User: The target is L-rhamnose mutarotase from Mediophyceae.

Target sequence: MPRRFFLKATLRPEKEQAYIDEHDNIYPEVSKGLRSAGVINLHIWKEALQLFMLIEMEDDKDLSVFGEGSDYRKSSPRVVEWEDKMATEFHSGWTQIEEIHSSDNWK

Starting nanobody, numbered sequentially like the target: QVQLQESGGGLVQAGESLRLSCAASGGTSKILILGWFRQAPGKEREFVASIWANGDYTYAMDFVKGRFTISRDNSKNTLYLQMNSLKPEDTAVYYCAASVRLGYGVKEEEYDYWGQGTQVTVSS

The predicted pose of the binder on its target:
């Protein structure tokens, strides 16, 4: 069964449209790197300056695929450039939100 | 609030080993990354090694690779740093740190909670 992770971040003031525009033109190396790291789906929602991200990953993967020295980070210098840009120009760090229920566990 | 308490520091001779421990308490379920940093006198604090909270993925700097091993005991919420083949240049205050943020796991600014440090002194 795919694994899922839910995270939040705070967007910097006046960066809303720029953030959307950047993702409309996401570096191909990032999208390929995410898929190769085991990301099945990645969705980002925004309400005002709050960002919410849902990541669905392959069963044997977790958020450590994004760490220093990982295959994701090593896949291209463009991945490192992208992640640094997001963290410095656009938003706070992503923090995980606890999942308290899933219908997958209901009978 | 996450609280971190280091222990295990001390004086050792070059070539000897030492194991540092870090007890974590308070709100630990939100921790994504645990790490060790060190600060030698007159120098800036530097990253040593990190481990992701699931316990499987680790990363360590080249200057300690092969000598230091980071690990954790999930049942005790305890982080360890096994330091082998110690050298005088390893002399520093060692800090345990925790991050609740997704990131590289090597940058000081990514870590939200810090212990008070434990002194390691390596004599030649």
């Amino acid at each position: 069964m795919p694994r899922r992770f839910f995270l939040k971040a705070t967007l910097r003031p006046e960066k809303e449209q720029a953030y959307i525009d950047e993702h409309d033109n996401i570096y191909p190396e990032v999208s390929k790197g995410l898929r190769s790291a085991g990301v099945i789906n990645l969705h980002i929602w925004k309400e005002a300056l709050q960002l919410f991200m849902l990541i669905e990953m392959e069963d044997d993967k977790d958020l450590s695929v994004f760490g220093e020295g990982s295959d994701y980070r090593k896949s291209s210098p463009r991945v490192v450039e992208w992640e640094d840009k997001m963290a410095t120009e656009f938003h706070s760090g992503w923090t995980q939100i606890e999942e308290i229920h899933s219908s997958d566990n209901w009978k | 609030q996450v609280q971190l308490q280091e222990s295990g520091g001390g004086l050792v001779q070059a070539g000897e080993s030492l194991r540092l421990s870090c007890a974590a308490s308070g709100g630990t379920s939100k921790i994504l990354i645990l790490g060790w940093f060190r600060q030698a006198p007159g120098k800036e604090r530097e990253f040593v090694a990190s481990i992701w909270a699931n316990g499987d993925y680790t990363y360590a700097m080249d200057f300690v690779k092969g000598r230091f091993t980071i690990s954790r005991d999930n049942s005790k919420n305890t982080l360890y740093l096994q330091m082998n083949s110690l050298k005088p240049e390893d002399t520093a205050v060692y800090y345990c740190a925790a991050s609740v943020r997704l990131g590289y796991g090597v940058k000081e600014e990514e870590y939200d909670y810090w212990g008070q440090g434990t002194q390691v002194t390596v004599s030649s």

Expert: Every structure and binding effect discussed here is a prediction, and nothing has been measured.

User: What's the binding outcome of Y57V?

Expert: A large predicted reduction. The binder's Y57, in CDR2, rests against target S64 and hydrogen-bonds to the backbone of target E68, G69 and S70. Valine is shorter and has no hydroxyl, so it presumably cannot replace those bonds. The variant has no reliable docked structure, and the starting design remains the incumbent.

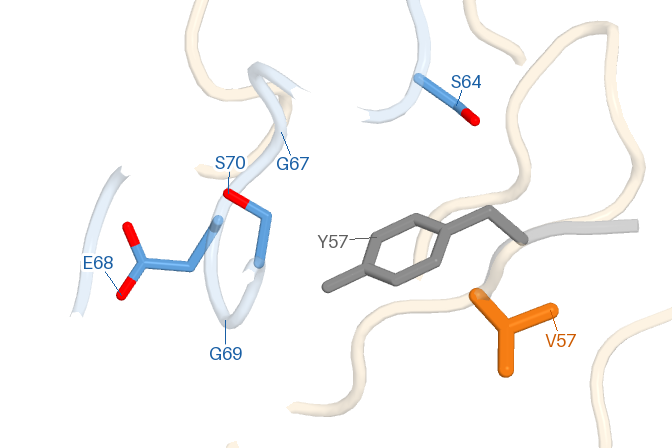
Y57V overlaid on the incumbent's pose near target S64 and E68 to S70, with the old side chain gray, the new one orange and target residues blue. Each close-up shows one of several predicted models, with close polar atoms joined by dashes; only those that persist from model to model count as bonds in the text.

User: Is N54I something I'd regret ordering, binding-wise?

Expert: Not really; predicted binding is about the same. N54, in CDR2, only grazes target D62. Isoleucine makes fuller contact, but a hydrocarbon has little to offer a carboxylate, which may be why nothing is gained. The incumbent stays.

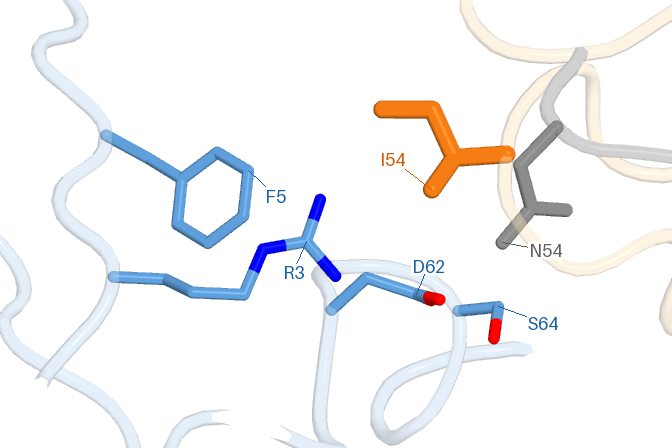
N54I with target R3, F5, D62 and S64.

User: Rate R101K as a modification to the binder's binding.

Expert: Neutral, most likely. At this CDR3 position, both arginine and lysine lie against target G93 and T95. One long, positively charged side chain seems to serve as well as the other, and the edit is not kept.

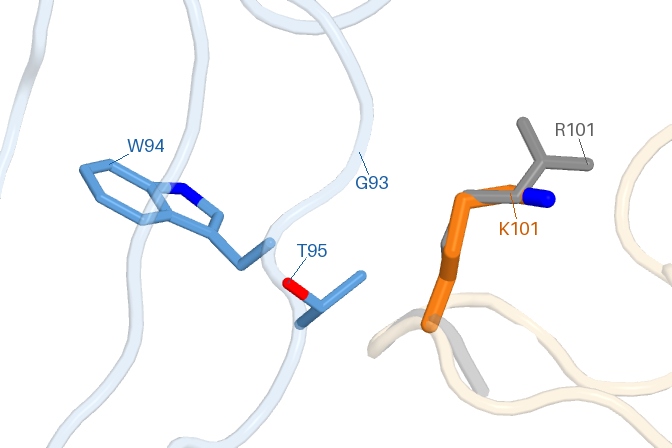
R101K beside target G93, W94 and T95.

User: Is V100H+L102W likely to make the binder stickier toward the target?

Expert: No, likely far less sticky. In CDR3, V100 skims target W94, T95 and Q96, while L102 nestles against target L7, F66 and W94 and forms a backbone hydrogen bond with W94. The variant cannot be placed confidently and is dropped. Tryptophan may be too big for that hydrophobic patch, though the pairing leaves the cause open.

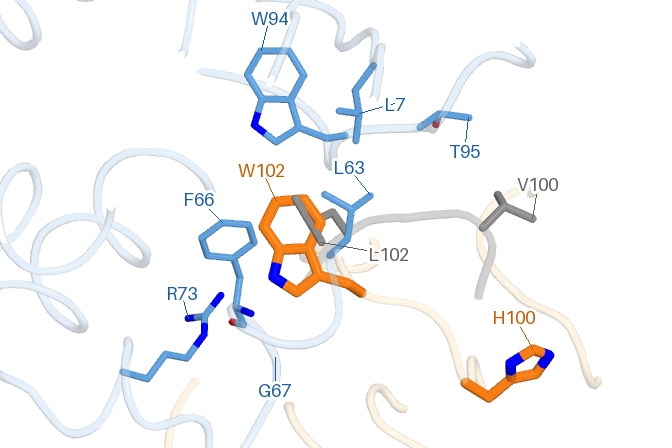
V100H+L102W among target L7, L63, F66, W94 and T95.

User: What's the binding outcome of L32R?

Expert: A steep reduction is predicted. L32, in CDR1, leans on target Q96, and with arginine there is no dependable pose. A long, charged side chain may fit poorly where a compact nonpolar one sits. Leucine stays.

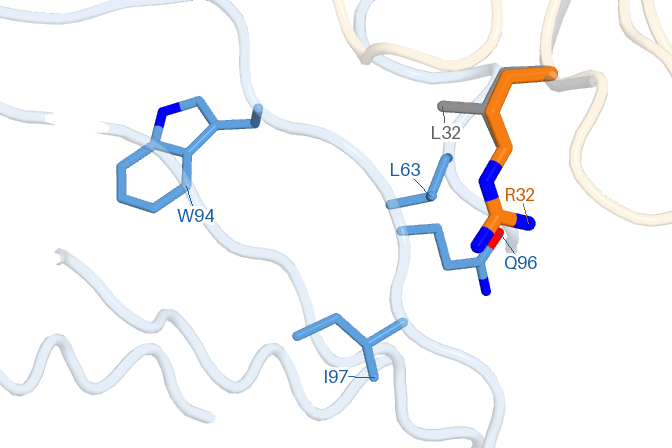
L32R overlaid on the incumbent's pose near target L63, W94, Q96 and I97.

User: Would I regret ordering Y104A?

Expert: Probably; predicted binding gets much worse. Y104, in CDR3, lies against target E68 and R73, hydrogen-bonds to R73 and D84, and pairs its backbone with that of E68. Alanine removes nearly the whole side chain, plausibly leaving too little to support the loop against the target. No convincing complex emerges, and the incumbent holds.

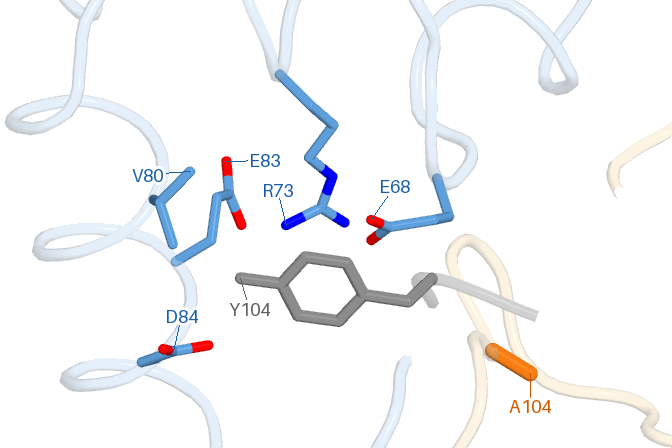
Y104A overlaid on the incumbent's pose near target E68, R73 and D84.

User: Rate W52L+Y59H for binding.

Expert: Very harmful, most likely. These CDR2 aromatics cover neighboring parts of the target: W52 sits on L63, S64 and G67, and Y59 on E68 and G69. The variant has no trustworthy pose and is set aside. Broad rings may suit this glycine-rich surface better than the smaller replacements, but neither edit can be blamed alone.

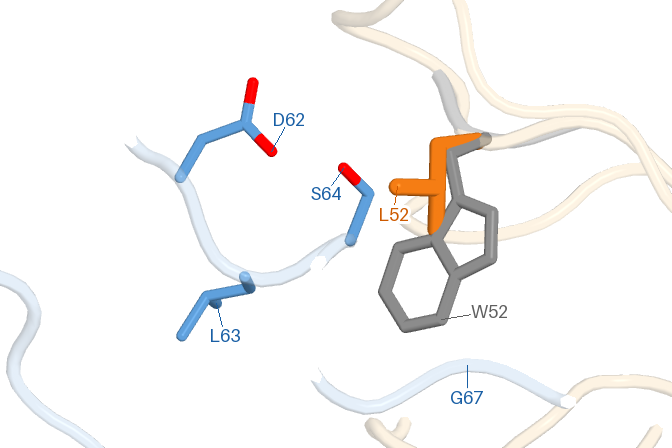
The W52L edit overlaid on the incumbent's pose near target L63, S64 and G67.

User: Is Y57W+Y59D likely to make the binder stickier?

Expert: No, likely much less sticky, with no credible docking. Tryptophan lacks the hydroxyl that Y57 offers the target backbone at E68 to S70, and aspartate replaces the Y59 ring with a negative charge beside target E68. Either could be responsible, and neither is kept.

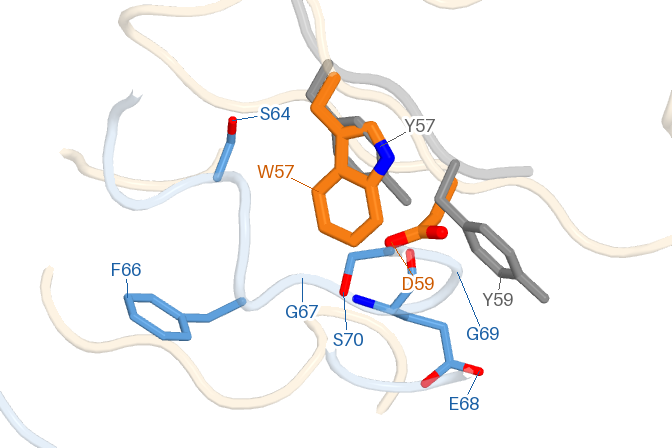
Y57W+Y59D overlaid on the incumbent's pose near target S64 and G67 to S70.

User: What's the binding outcome of N54S?

Expert: A predicted improvement. Where asparagine only brushes target D62, serine hydrogen-bonds to it. A short hydroxyl side chain is a good partner for a carboxylate, and since isoleucine adds contact without benefit, the polar pairing may be what helps. This variant becomes the incumbent.

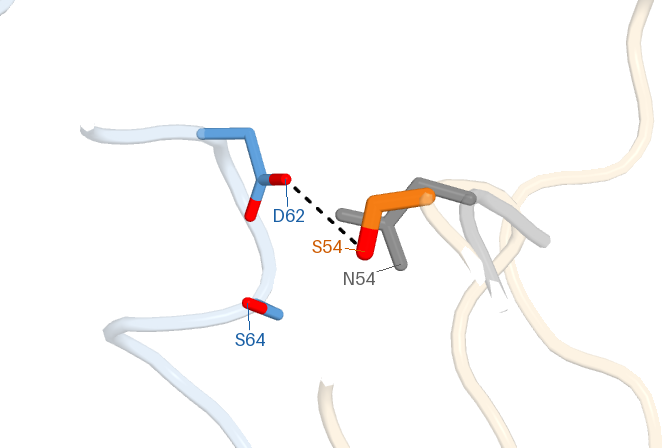
N54S next to target D62 and S64.

User: Is L32Y an order I'd regret?

Expert: Probably; binding is expected to fall sharply. Replacing the leucine that touches target Q96 again leaves no reliable pose. Arginine and tyrosine differ chemically but are both larger than leucine, which suggests limited room here. The incumbent is unchanged.

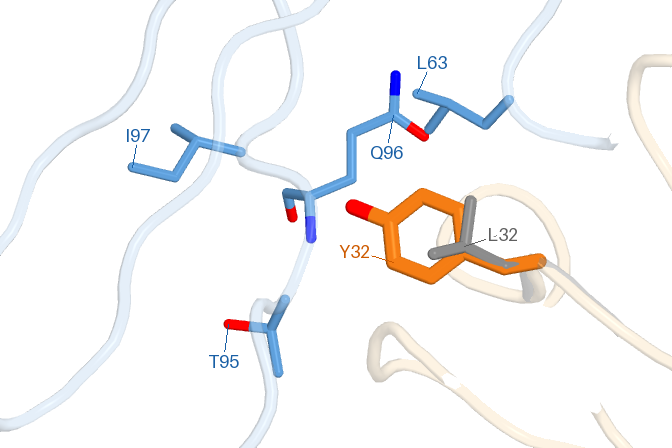
L32Y overlaid on the incumbent's pose near target L63 and T95 to I97.

User: How would you rate Y57S+V100H?

Expert: Neutral, most likely. S57 gives up tyrosine's bonds to the target backbone but hydrogen-bonds to target S64, and H100 settles against target T95. Elsewhere, the binder's S54 backbone bonds to target R3, and L102 reaches target L63. These gains may offset the losses, so Y57 is replaceable in this setting. The tolerance of H100 also points toward L102W as the earlier problem, though the backgrounds differ. The pair is not adopted.

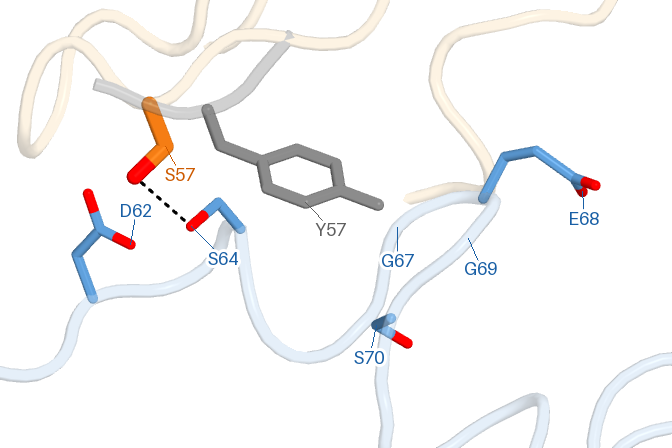
The Y57S edit with target S64 and G67 to S70.

User: Is W52F likely to make the binder stickier?

Expert: No, likely unchanged. Phenylalanine covers the same target residues as tryptophan, L63, S64 and G67, although the binder's L102 stops packing against target W94. A single aromatic ring appears sufficient here. The incumbent stays as it is.

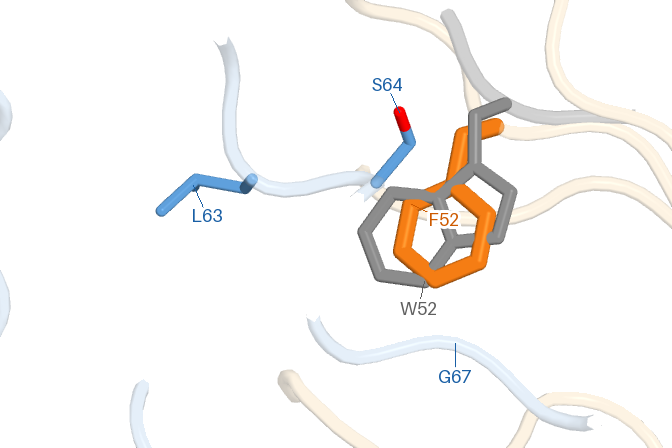
W52F against target L63, S64 and G67.

User: What's the binding outcome of W52F+Y104N?

Expert: An improvement, by prediction, and both edits enter the incumbent. F52 holds the same contacts as tryptophan. N104 keeps the backbone bond to target E68 and the packing against E68 and R73, while giving up tyrosine's hydrogen bonds to R73 and D84. The binder's Y57 gains contact with target G67, and L102 trades packing on target W94 for L63.

Because W52F alone is neutral, Y104N appears to make the difference, at least alongside F52. Asparagine may keep enough side chain to support the loop, unlike alanine, but the contacts do not fully explain why it beats tyrosine.

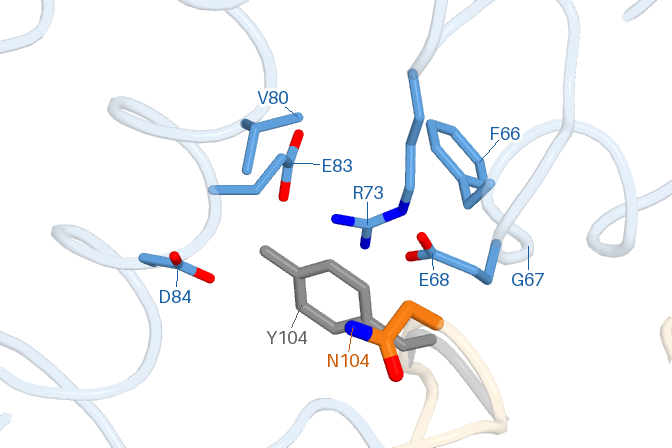
The Y104N edit with target E68, R73 and D84.

User: Would I regret ordering G55Y+Y59F?

Expert: Not really; expected binding hardly moves. In CDR2, G55 has only a glancing contact with target D62, whereas tyrosine spreads over D62, L63 and S64. F59 keeps the contacts with target E68 and G69, suggesting that the ring matters more than its hydroxyl. The added surface brings no net gain in this pair, so it is not carried forward.

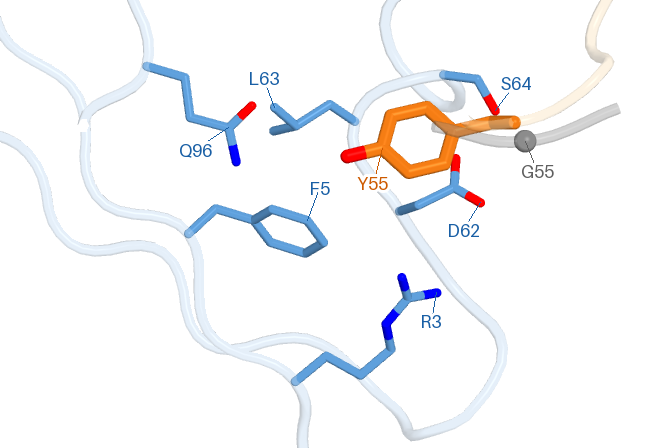
The G55Y edit near target D62, L63 and S64.

User: Rate Y59R as a change to binding.

Expert: Strongly harmful, most likely. Arginine might seem a natural partner for target E68, yet it scarcely reaches that residue and loses tyrosine's contact with G69. The binder shifts: its S29 and K30 form hydrogen bonds around target Q96, while F52 and Y57 leave target G67 and Y57 loses its bond to the S70 backbone. The ring at 59 probably helps seat all of CDR2, and it stays.

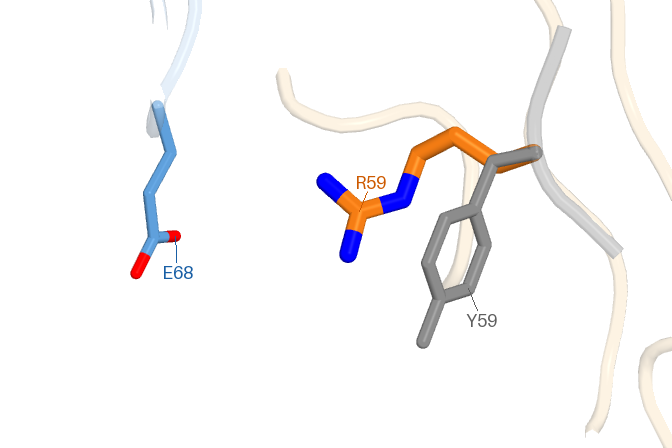
Y59R near target E68, with the incumbent overlaid on the variant's pose.

User: Is G103P likely to make the binder stickier?

Expert: No, likely less sticky. G103, in CDR3, lightly touches target F66, G67 and R73, and proline just brushes R73 and E83. Its neighbors suffer: L102 loses target L7, and N104 loses both its backbone bond and its packing with target E68. Contacts gained by S54 with target D62 and R101 with target T95 do not compensate. Proline's rigidity probably distorts the loop, so glycine is retained.

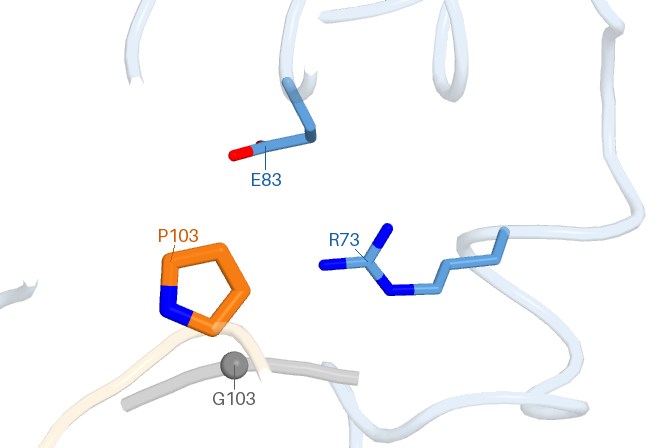
G103P near target R73 and E83.

User: What's the binding outcome of G55S?

Expert: A predicted improvement, making this the new incumbent. Serine lightly touches target S64 as well as D62, while the binder's Y57 loses contact with target G67. Those small changes do not explain the gain, although serine might steady the CDR2 turn.

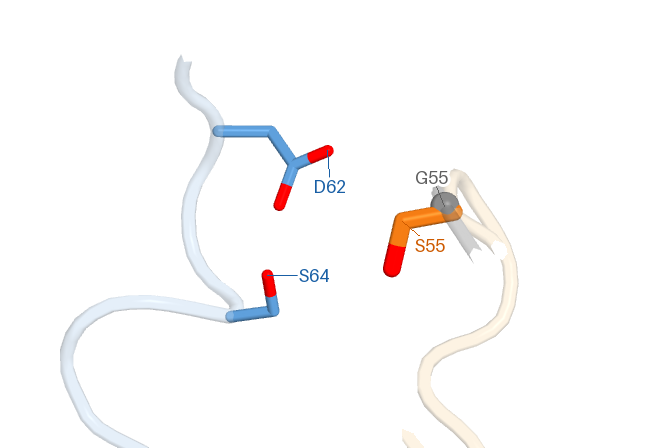
G55S beside target D62 and S64.

User: Which design comes out best overall?

Expert: The one carrying W52F+N54S+G55S+Y104N. It is predicted to bind far better than the starting nanobody, with moderate confidence in the modelled interface.

Final sequence: QVQLQESGGGLVQAGESLRLSCAASGGTSKILILGWFRQAPGKEREFVASIFASSDYTYAMDFVKGRFTISRDNSKNTLYLQMNSLKPEDTAVYYCAASVRLGNGVKEEEYDYWGQGTQVTVSS

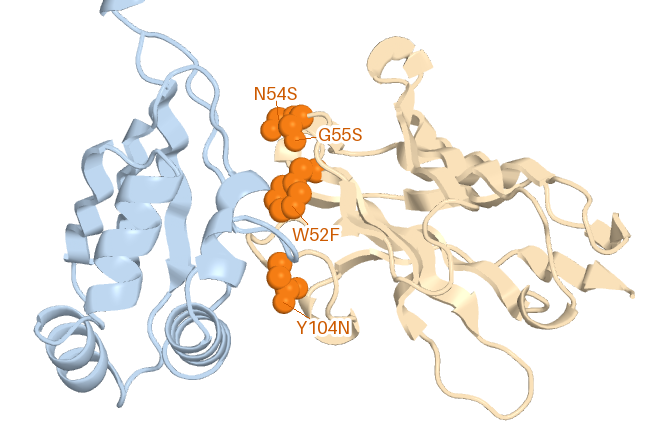
The whole final complex, with the target pale blue, the binder pale orange and side chains that differ from the start as orange spheres.

User: What does this target want from a binder?

Expert: The predictions favor CDR2 rings laid along the target's L63 to S70 stretch: phenylalanine or tryptophan at binder position 52, tyrosine at 57 to bond with exposed backbone, and tyrosine or perhaps phenylalanine at 59. Near target D62, they favor serine at 54 and 55, though the S54 hydrogen bond does not persist in the final model.

In CDR3, they favor L102 against target L7, L63 and F66, a flexible G103, and asparagine at 104 against target E68 and R73. Backbone bonds from L102 to target W94 and from N104 to target E68 appear to anchor this loop, with V106 also resting on E68. Position 101 accepts arginine or lysine. In CDR1, leucine suits position 32, against target L63 and Q96.

They disfavor bulky residues at 32, valine at 57, arginine at 59, proline at 103 and alanine at 104. The pairs V100H+L102W, W52L+Y59H and Y57W+Y59D are also best avoided, though their individual edits are not separated. Across these variants, preserving the fit of the loops seems to matter more than adding bulk or charge.